# Substitutions in a minibinder against a mycobacterial DUF2867 domain-containing protein

Target, a DUF2867 domain-containing protein from Mycobacteriaceae: MTTDVRQIDVPATVLALSTLPRIDYSDAFVFDHRGDETPEDLMRGILEGAPPAVRAQLFSGWSAIGLKVTGGSEGSVLGWEVRRSTPEHVLLGADSRIGMPGELLLKKDDGALTFSTLVAQRNLLARAVWAVTEPLHVRVVRDLLAQAAQRLRA

Starting binder, 63 residues: MATEEEKKKFFEIFEKLLKYIKKFAEAYDDDDEEFEEFMNDNMDELDKLLDEAAKMLEEEEDD

This is the structural model for those sequences.
């Protein structure tokens, strides 16, 4: 039985937080959480708190689709640059070798967290790569968030 | 200003890159050991294809 992670229509407030020059793909997932952790700490717990094999798979997968993720630097979360961090949200970003830059957003809402992925697709290759990747992406995010929600309840 | 030869080469690299990404997506569903073997065996070629694709995309933009 997985934790209740729900995909929702992407809120306009989420789209407004993006720094991408265009948003060609977006999604949003919500799960319950109450606590005083900052969004950046929560995002770090979601990504860097995952088991070592899962972290390696995520990093390798992002690299394989051309995202420029860097390892082990201050100001990053599992290779993604922290572009903005406030009490209400954290915005991660990665440039792309093939015109498919992305952002990961975690936003605190009343008693819940919204996790969003935002992607620009600046050329035909980027569109094709995302089309192949999207079904896997959705499944991976669901599983990642379900596991993270369980860790946060413990 | 792409010649016909340059367009054919671009599509060849494009198809190879998509083929590797599809194989990556399939391998992601395998167990962790099989996925790690896939990445170890293929990441260098994938990286090379990404570099070639990136160069061609920059050349296309300059036209």
């Amino acid at each position: 039985m997985t934790t209740d992670v729900r995909q929702i229509d992407v809120p306009a407030t989420v789209l407004a937080l993006s720094t991408l020059p265009r948003i060609d793909y977006s999604d949003a997932f919500v799960f319950d959480h109450r606590g005083d952790e900052t969004p950046e700490d929560l995002m770090r717990g979601i990504l860097e708190g995952a088991p070592p094999a899962v972290r390696a798979q995520l990093f390798s997968g992002w690299s394989a689709i051309g995202l420029k993720v860097t390892g082990g630097s201050e100001g990053s979360v599992l290779g993604w640059e922290v572009r903005r961090s406030t009490p209400e949200h954290v915005l991660l970003g990665a440039d792309s070798r093939i015109g498919m830059p992305g952002e990961l957003l975690l936003k605190k809402d009343d008693g819940a967290l919204t996790f969003s992925t935002l992607v620009a697709q600046r050329n035909l290759l980027a569109r094709a790569v995302w089309a192949v990747t999207e079904p896997l992406h959705v499944r991976v995010v669901r599983d990642l968030l379900a596991q993270a929600a369980q860790r946060l309840r413990a | 200003m792409a010649t016909e030869e340059e367009k054919k080469k671009f599509f060849e690299i494009f198809e190879k890159l998509l083929k590797y990404i599809k194989k990556f997506a399939e391998a992601y569903d395998d167990d962790d050991e099989e996925f790690e073997e896939f990445m170890n065996d293929n990441m260098d070629e994938l990286d090379k294809l990404l570099d070639e694709a990136a160069k061609m995309l920059e050349e296309e933009e300059d036209d």

The site is largely helical. Target Ala64, Ile65, Leu125, Val129, Val132 and Leu136 offer a nonpolar surface, accompanied by polar Gln57 and by Arg97, Arg122, Arg127 and Arg139. The binder meets it with two helices.

All structures and binding effects here are computed, not measured. Each step modifies the best design so far and is compared with it.

## Step 1: Phe14Ile + Asp32His

This pair is predicted to stabilize the complex and is kept. On helix 2, His32 preserves the hydrogen bond to target Gln57 and extends its packing from target Ala53 to Val54, plausibly because a ring offers more surface than a carboxylate. On helix 1, Ile14 retains only target Leu125, giving up Leu124 and Ala128. Neither substitution is tested alone.

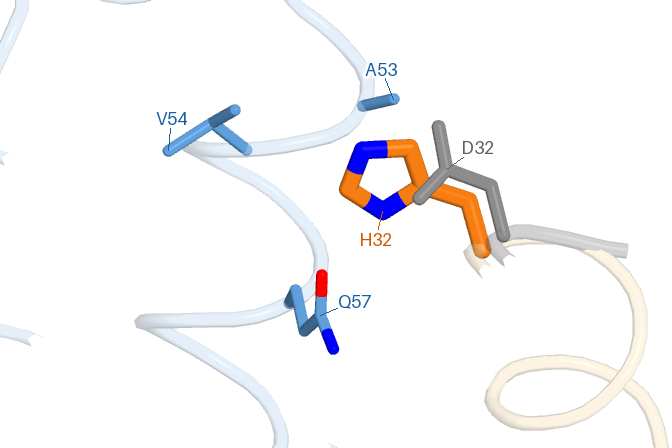
Asp32His near target Ala53, Val54 and Gln57, with the old side chain gray, the new one orange and target residues blue. Here and below, any dashes link polar atoms that lie close in one sampled model; the text counts only contacts that most of the models share.

## Step 2: Phe10Arg + Glu36Leu + Leu46Ile + Leu57Ala

The modelled interaction gets stronger, and all four are carried forward. Glu36 only grazed the target, whereas Leu36 rests on target Ala53, Ala56 and Gln57, a likely better match for the two methyl groups there. Ile46 settles against target Ala64, while Ala57 keeps target Ile98 but loses Asn123. Position 10 has no lasting contact either way. Binder Glu61 also gains a salt bridge to target Arg122.

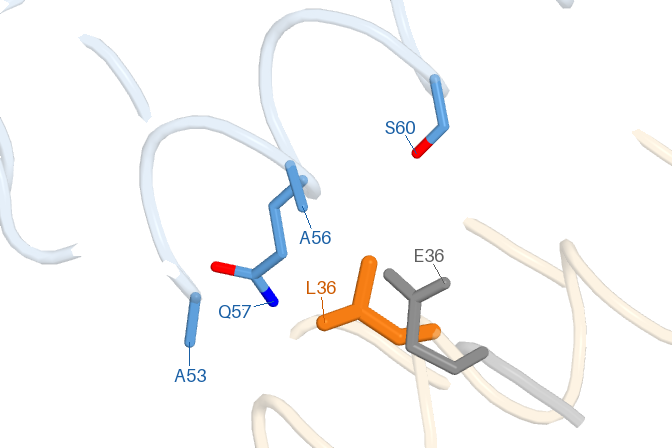
Glu36Leu beside target Ala53, Ala56, Gln57 and Ser60.

## Step 3: Glu15Ala + Phe24Met + Met43Arg + Asp62Glu

The prediction is essentially unchanged, and the set is not adopted. Met24 keeps target Leu136 but not Ala64, Arg43 leaves target Ser60 and Ala64, and Glu62 loses the salt bridge to target Arg127. Position 15 stays off the interface. The contacts do not explain why these losses are tolerated.

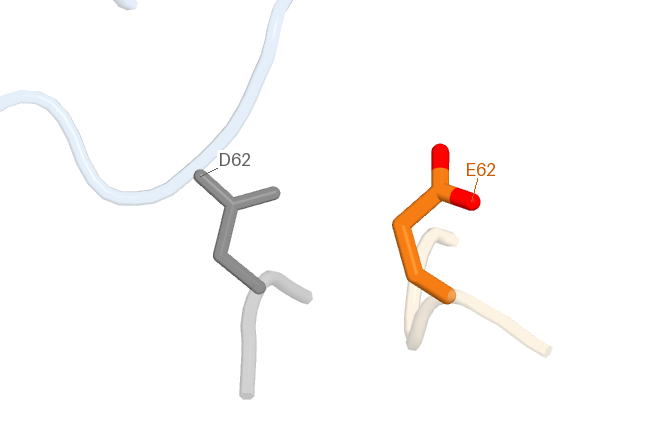
Asp62Glu, with the previous binder overlaid on the new pose and no target residue near enough to draw.

## Step 4: Ile21Glu + Leu50Tyr + Asp51Glu + Glu61Ser

The variant comes out far behind in the prediction and is dropped. It has no reliable placement, so only the former contacts are informative. Ile21 sat among target Ile65, Val129 and Val132, where a charge is probably costly. Leu50 lay against target Ala64, Gly66 and Arg97, while Asp51 and Glu61 paired with target Arg97 and Arg122, respectively.

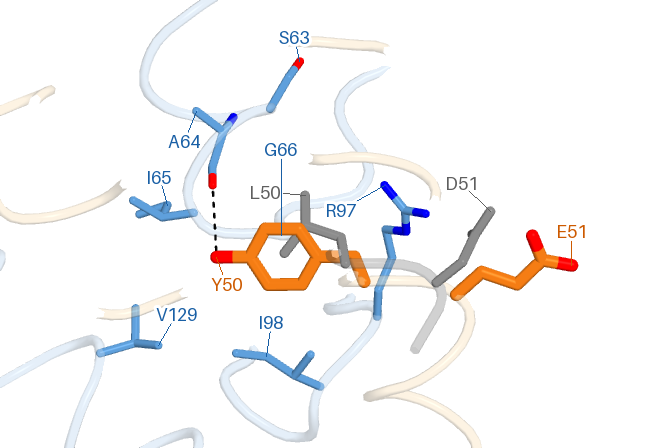
Leu50Tyr and Asp51Glu with target residues including Ala64, Gly66 and Arg97.

## Step 5: Leu18Glu + Ile21Gly + Leu36Ile + Asp62Lys

These substitutions are predicted to destabilize the complex greatly and are discarded. Glu18 trades target Ala128 and Val129 for Val132, and Gly21 has no side chain to fill its nonpolar site. Ile36 reaches only target Ala56, and positively charged Lys62 cannot pair with target Arg127. Lost hydrophobic packing probably contributes.

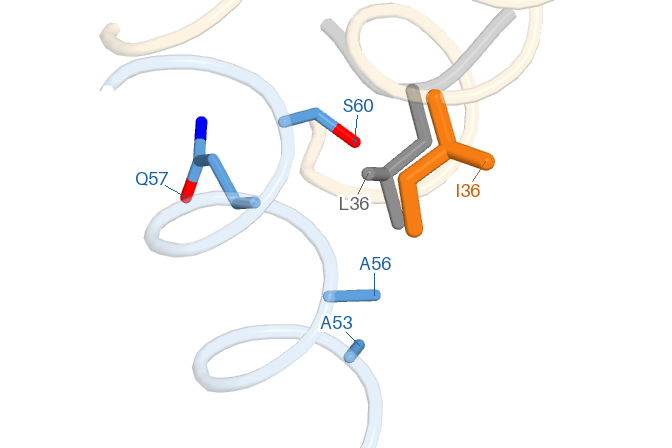
Leu36Ile beside target Ala53, Ala56, Gln57 and Ser60.

## Step 6: Ile21Ser + Phe35Ala + Met39Phe + Glu61Gly

By the score this variant is far inferior, and it is set aside. Its position on the target is uncertain. Small, polar serine seems ill-suited to the site of Ile21, but the side chains that met target Gln57 (Phe35), Ser60 (Met39) and Arg122 (Glu61) also change.

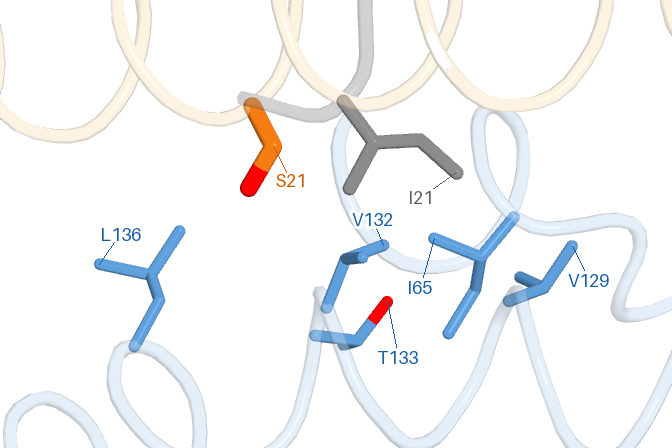
Ile21Ser with target Ile65, Val129, Val132, Thr133 and Leu136.

## Step 7: Phe24Met + Ala53Gly

The pair comes out ahead in the prediction and becomes the best design so far. Met24 holds target Ala64 but releases Leu136, and Gly53, like the alanine, only brushes target Ile98 and Leu125. Flexible methionine may fit more easily than a ring, although the contacts show no clear gain. Phe24Met also appeared in the neutral step 3, so its own contribution is uncertain.

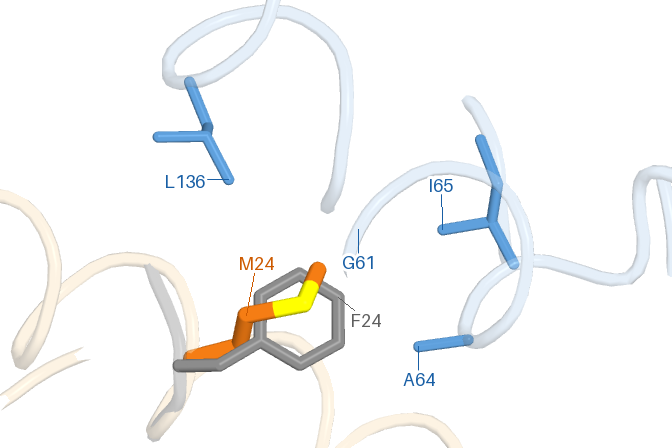
Phe24Met near target Gly61, Ala64, Ile65 and Leu136.

## Step 8: Met39Val + Ala54Leu

The modelled interaction gets weaker, so neither is kept. Val39 still meets target Ser60, and Leu54 makes only glancing contacts with target Arg97, Ile98 and Leu125. Binder Ile14, Leu50 and Ala57 lose target Leu125, Ala64 and Ile98, respectively, suggesting that added bulk at 54 may disturb the packing.

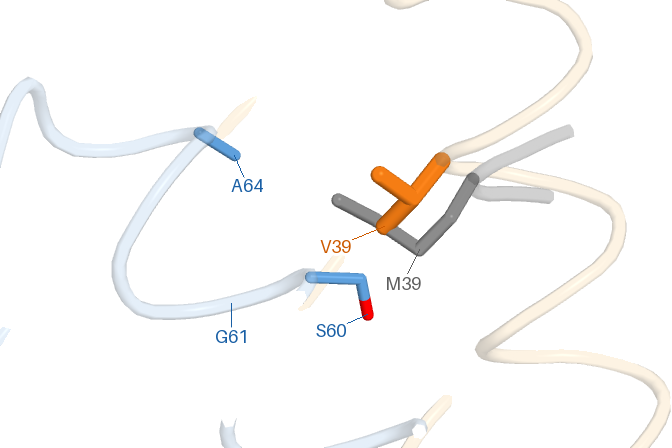
Met39Val beside target Ser60, Gly61 and Ala64.

## Step 9: Glu5Ala + Ala25His

This variant is inferior by the score and is not retained. Position 5 stays clear of the target. His25 keeps target Leu136, adds Pro135 and hydrogen-bonds to Arg139, while binder Ala57 loses target Ile98. The local gains do not explain the result; burying a polar ring may cost more than it returns.

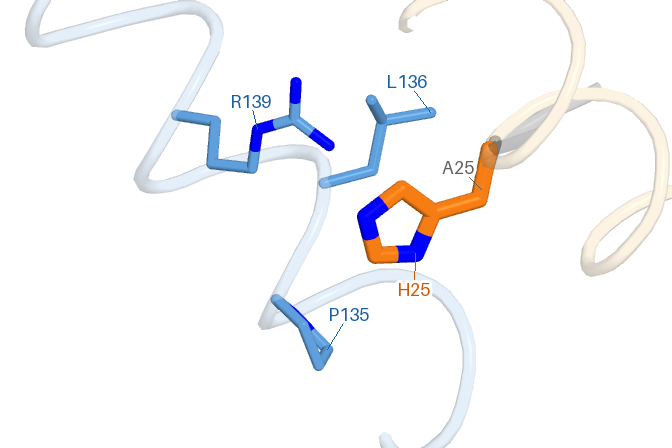
Ala25His with target Pro135, Leu136 and Arg139.

## Step 10: Leu18Ala + Ala54Leu

Together these are predicted to destabilize the complex, and both are dropped. Leu18 spanned target Ala128, Val129 and Val132, but alanine reaches only Val132, probably leaving nonpolar surface uncovered. Leu54 again makes little contact, and the same losses at binder Leu50 and Ala57 recur.

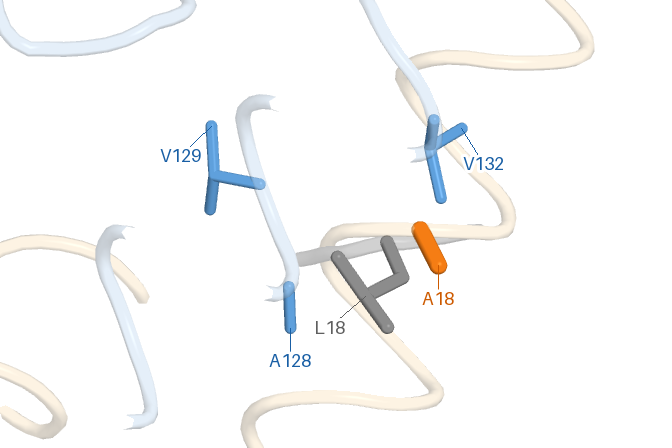
Leu18Ala against target Ala128, Val129 and Val132.

## Step 11: Ile14Val + Leu18His + Ala25Arg + Gly53Pro

The modelled interaction gets much weaker, and the set is rejected. Val14 adds target Ala128, but His18 loses it and Val129. Arg25 still meets target Leu136, though it brings positive charge near target Arg139. Pro53 packs against target Ile98 and Leu125 but may distort helix 2. Binder Ile21 also loses target Ile65 and Val129.

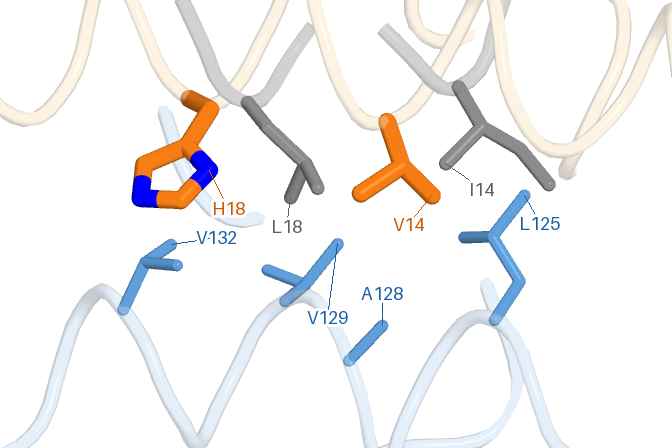
Leu18His and Ile14Val near target Leu125, Ala128, Val129 and Val132.

## Step 12: Met43Arg + Ala54Leu + Glu61Met + Asp62Gln

The prediction puts this combination far behind, and it is abandoned. Arg43 leaves target Ser63 and Ala64, and Leu54 remains marginal. In the terminal loop, Met61 loses the salt bridge to target Arg122. Gln62 forfeits the bridge to target Arg127, a backbone hydrogen bond with Arg122 and packing with Asn123. Neutralizing both acids plausibly loosens this end.

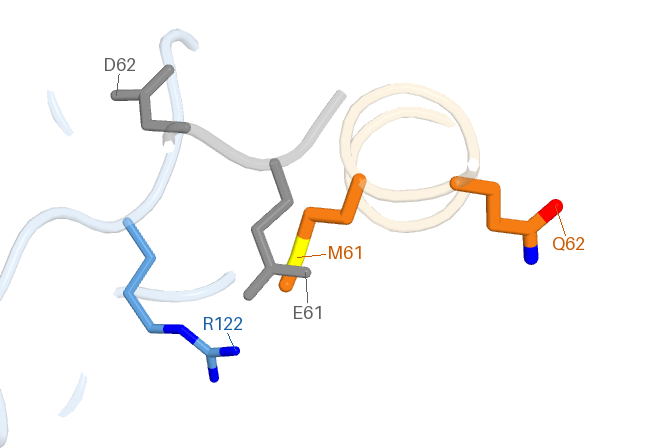
Asp62Gln and Glu61Met with target Arg122, the previous binder overlaid on the new pose.

## Step 13: Ala2Met + Ile21Gly + Asn40Ser + Asp62Gln

The score rates this variant inferior, and it is not kept. Positions 2 and 40 have no stable contacts before or after. Gly21 loses target Ile65 and Val129 and scarcely reaches Val132, while Gln62 again disengages. These two are the likelier causes.

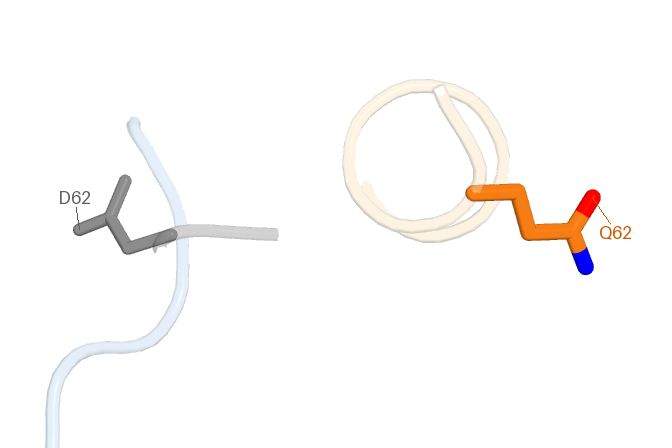
Asp62Gln, with the previous binder superimposed on the new pose and no target residue within drawing range.

## Step 14: Leu17Phe + Ile21Thr + Ala25Met + Glu60His

A large destabilization of the complex is predicted, so the set is discarded. Phe17 firms up contact with target Leu125 and Val129, Met25 adds target Pro135, and His60 remains peripheral. Thr21, however, keeps only target Val132. Threonine is branched like isoleucine but probably too short and polar here.

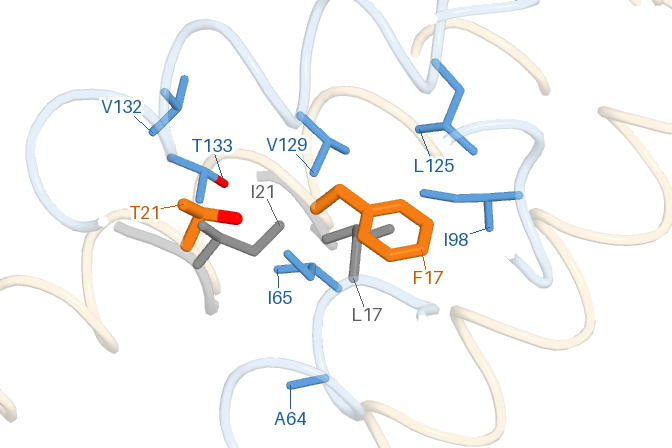
Ile21Thr and Leu17Phe among target residues including Ile65, Leu125, Val129 and Val132.

## Step 15: Met24Gln + Asp62Asn

The pair falls far behind in the prediction and is dropped. Gln24 only skims target Ala64 and its neighbors, a setting that probably suits an amide poorly. Asn62 has the shape of aspartate without its charge and retains none of its contacts. Since step 3 tolerated disengagement at 62, position 24 may share the cost.

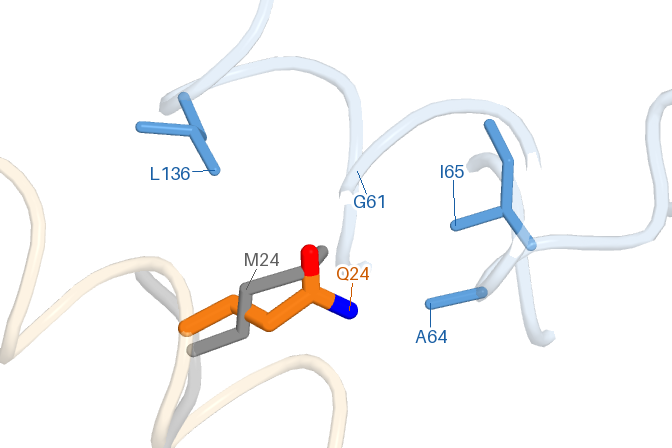
Met24Gln near target Gly61, Ala64, Ile65 and Leu136.

## Step 16: Leu18Met + Ala25Ile + Leu36Ala + Leu50Phe

The modelled interaction is much weaker, and none is adopted. Met18 preserves the leucine's contacts, Ile25 adds target Val132, and Phe50 adds target Ile65 and Ile98. Ala36 loses all its partners, binder Ile21 loses target Ile65, and binder Tyr28 loses its hydrogen bond to target Asp143. The larger side chains may crowd out established packing.

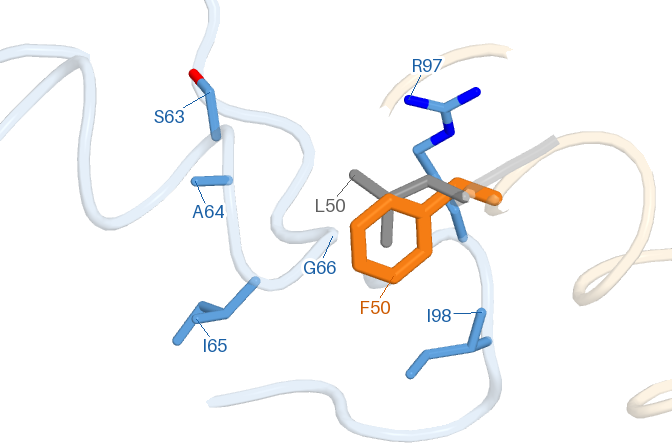
Leu50Phe with target residues including Ala64, Ile65, Arg97 and Ile98.

## Final design and target preferences

The best design overall comes from step 7 and is far superior to the start by the score, with a confidently modelled interface. It carries Phe10Arg + Phe14Ile + Phe24Met + Asp32His + Glu36Leu + Leu46Ile + Ala53Gly + Leu57Ala.

Final sequence: MATEEEKKKRFEIIEKLLKYIKKMAEAYDDDHEEFLEFMNDNMDEIDKLLDEGAKMAEEEEDD

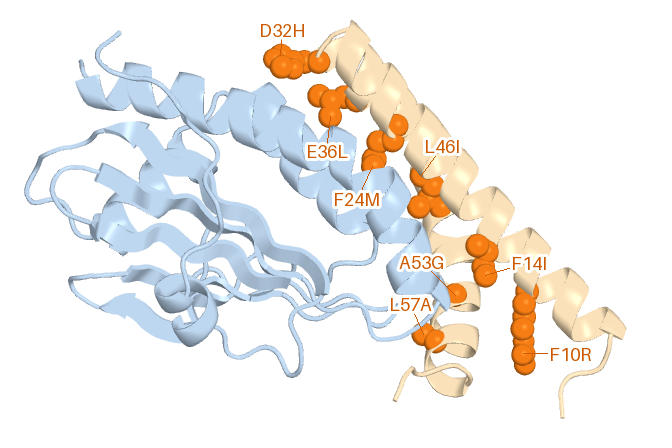
The final complex, with the target pale blue, the binder pale orange and side chains that differ from the start as orange spheres.

Because substitutions always came in groups, preferences at single positions are inferences. The predictions favor an aliphatic core, with binder Leu18 and Ile21 covering target Ile65, Ala128, Val129 and Val132, and nonpolar Met24, Ile46 and Leu50 around target Ala64. Near target Ala53 and Gln57, they favor Leu36 for packing and His32 for packing and hydrogen bonding, alongside the unchanged Tyr28.

Binder acids complement the target's arginines: Asp29 pairs with Arg139, Asp47 and Asp51 with Arg97, Glu61 with Arg122, and Asp62 with Arg127, although the last pairing is lost once without a net penalty.

The predictions argue against small or polar residues at binder positions 18 and 21, glutamine at 24, aromatic rings at 50, anything larger than alanine at 25 or 54, and removal of the terminal loop's negative charges.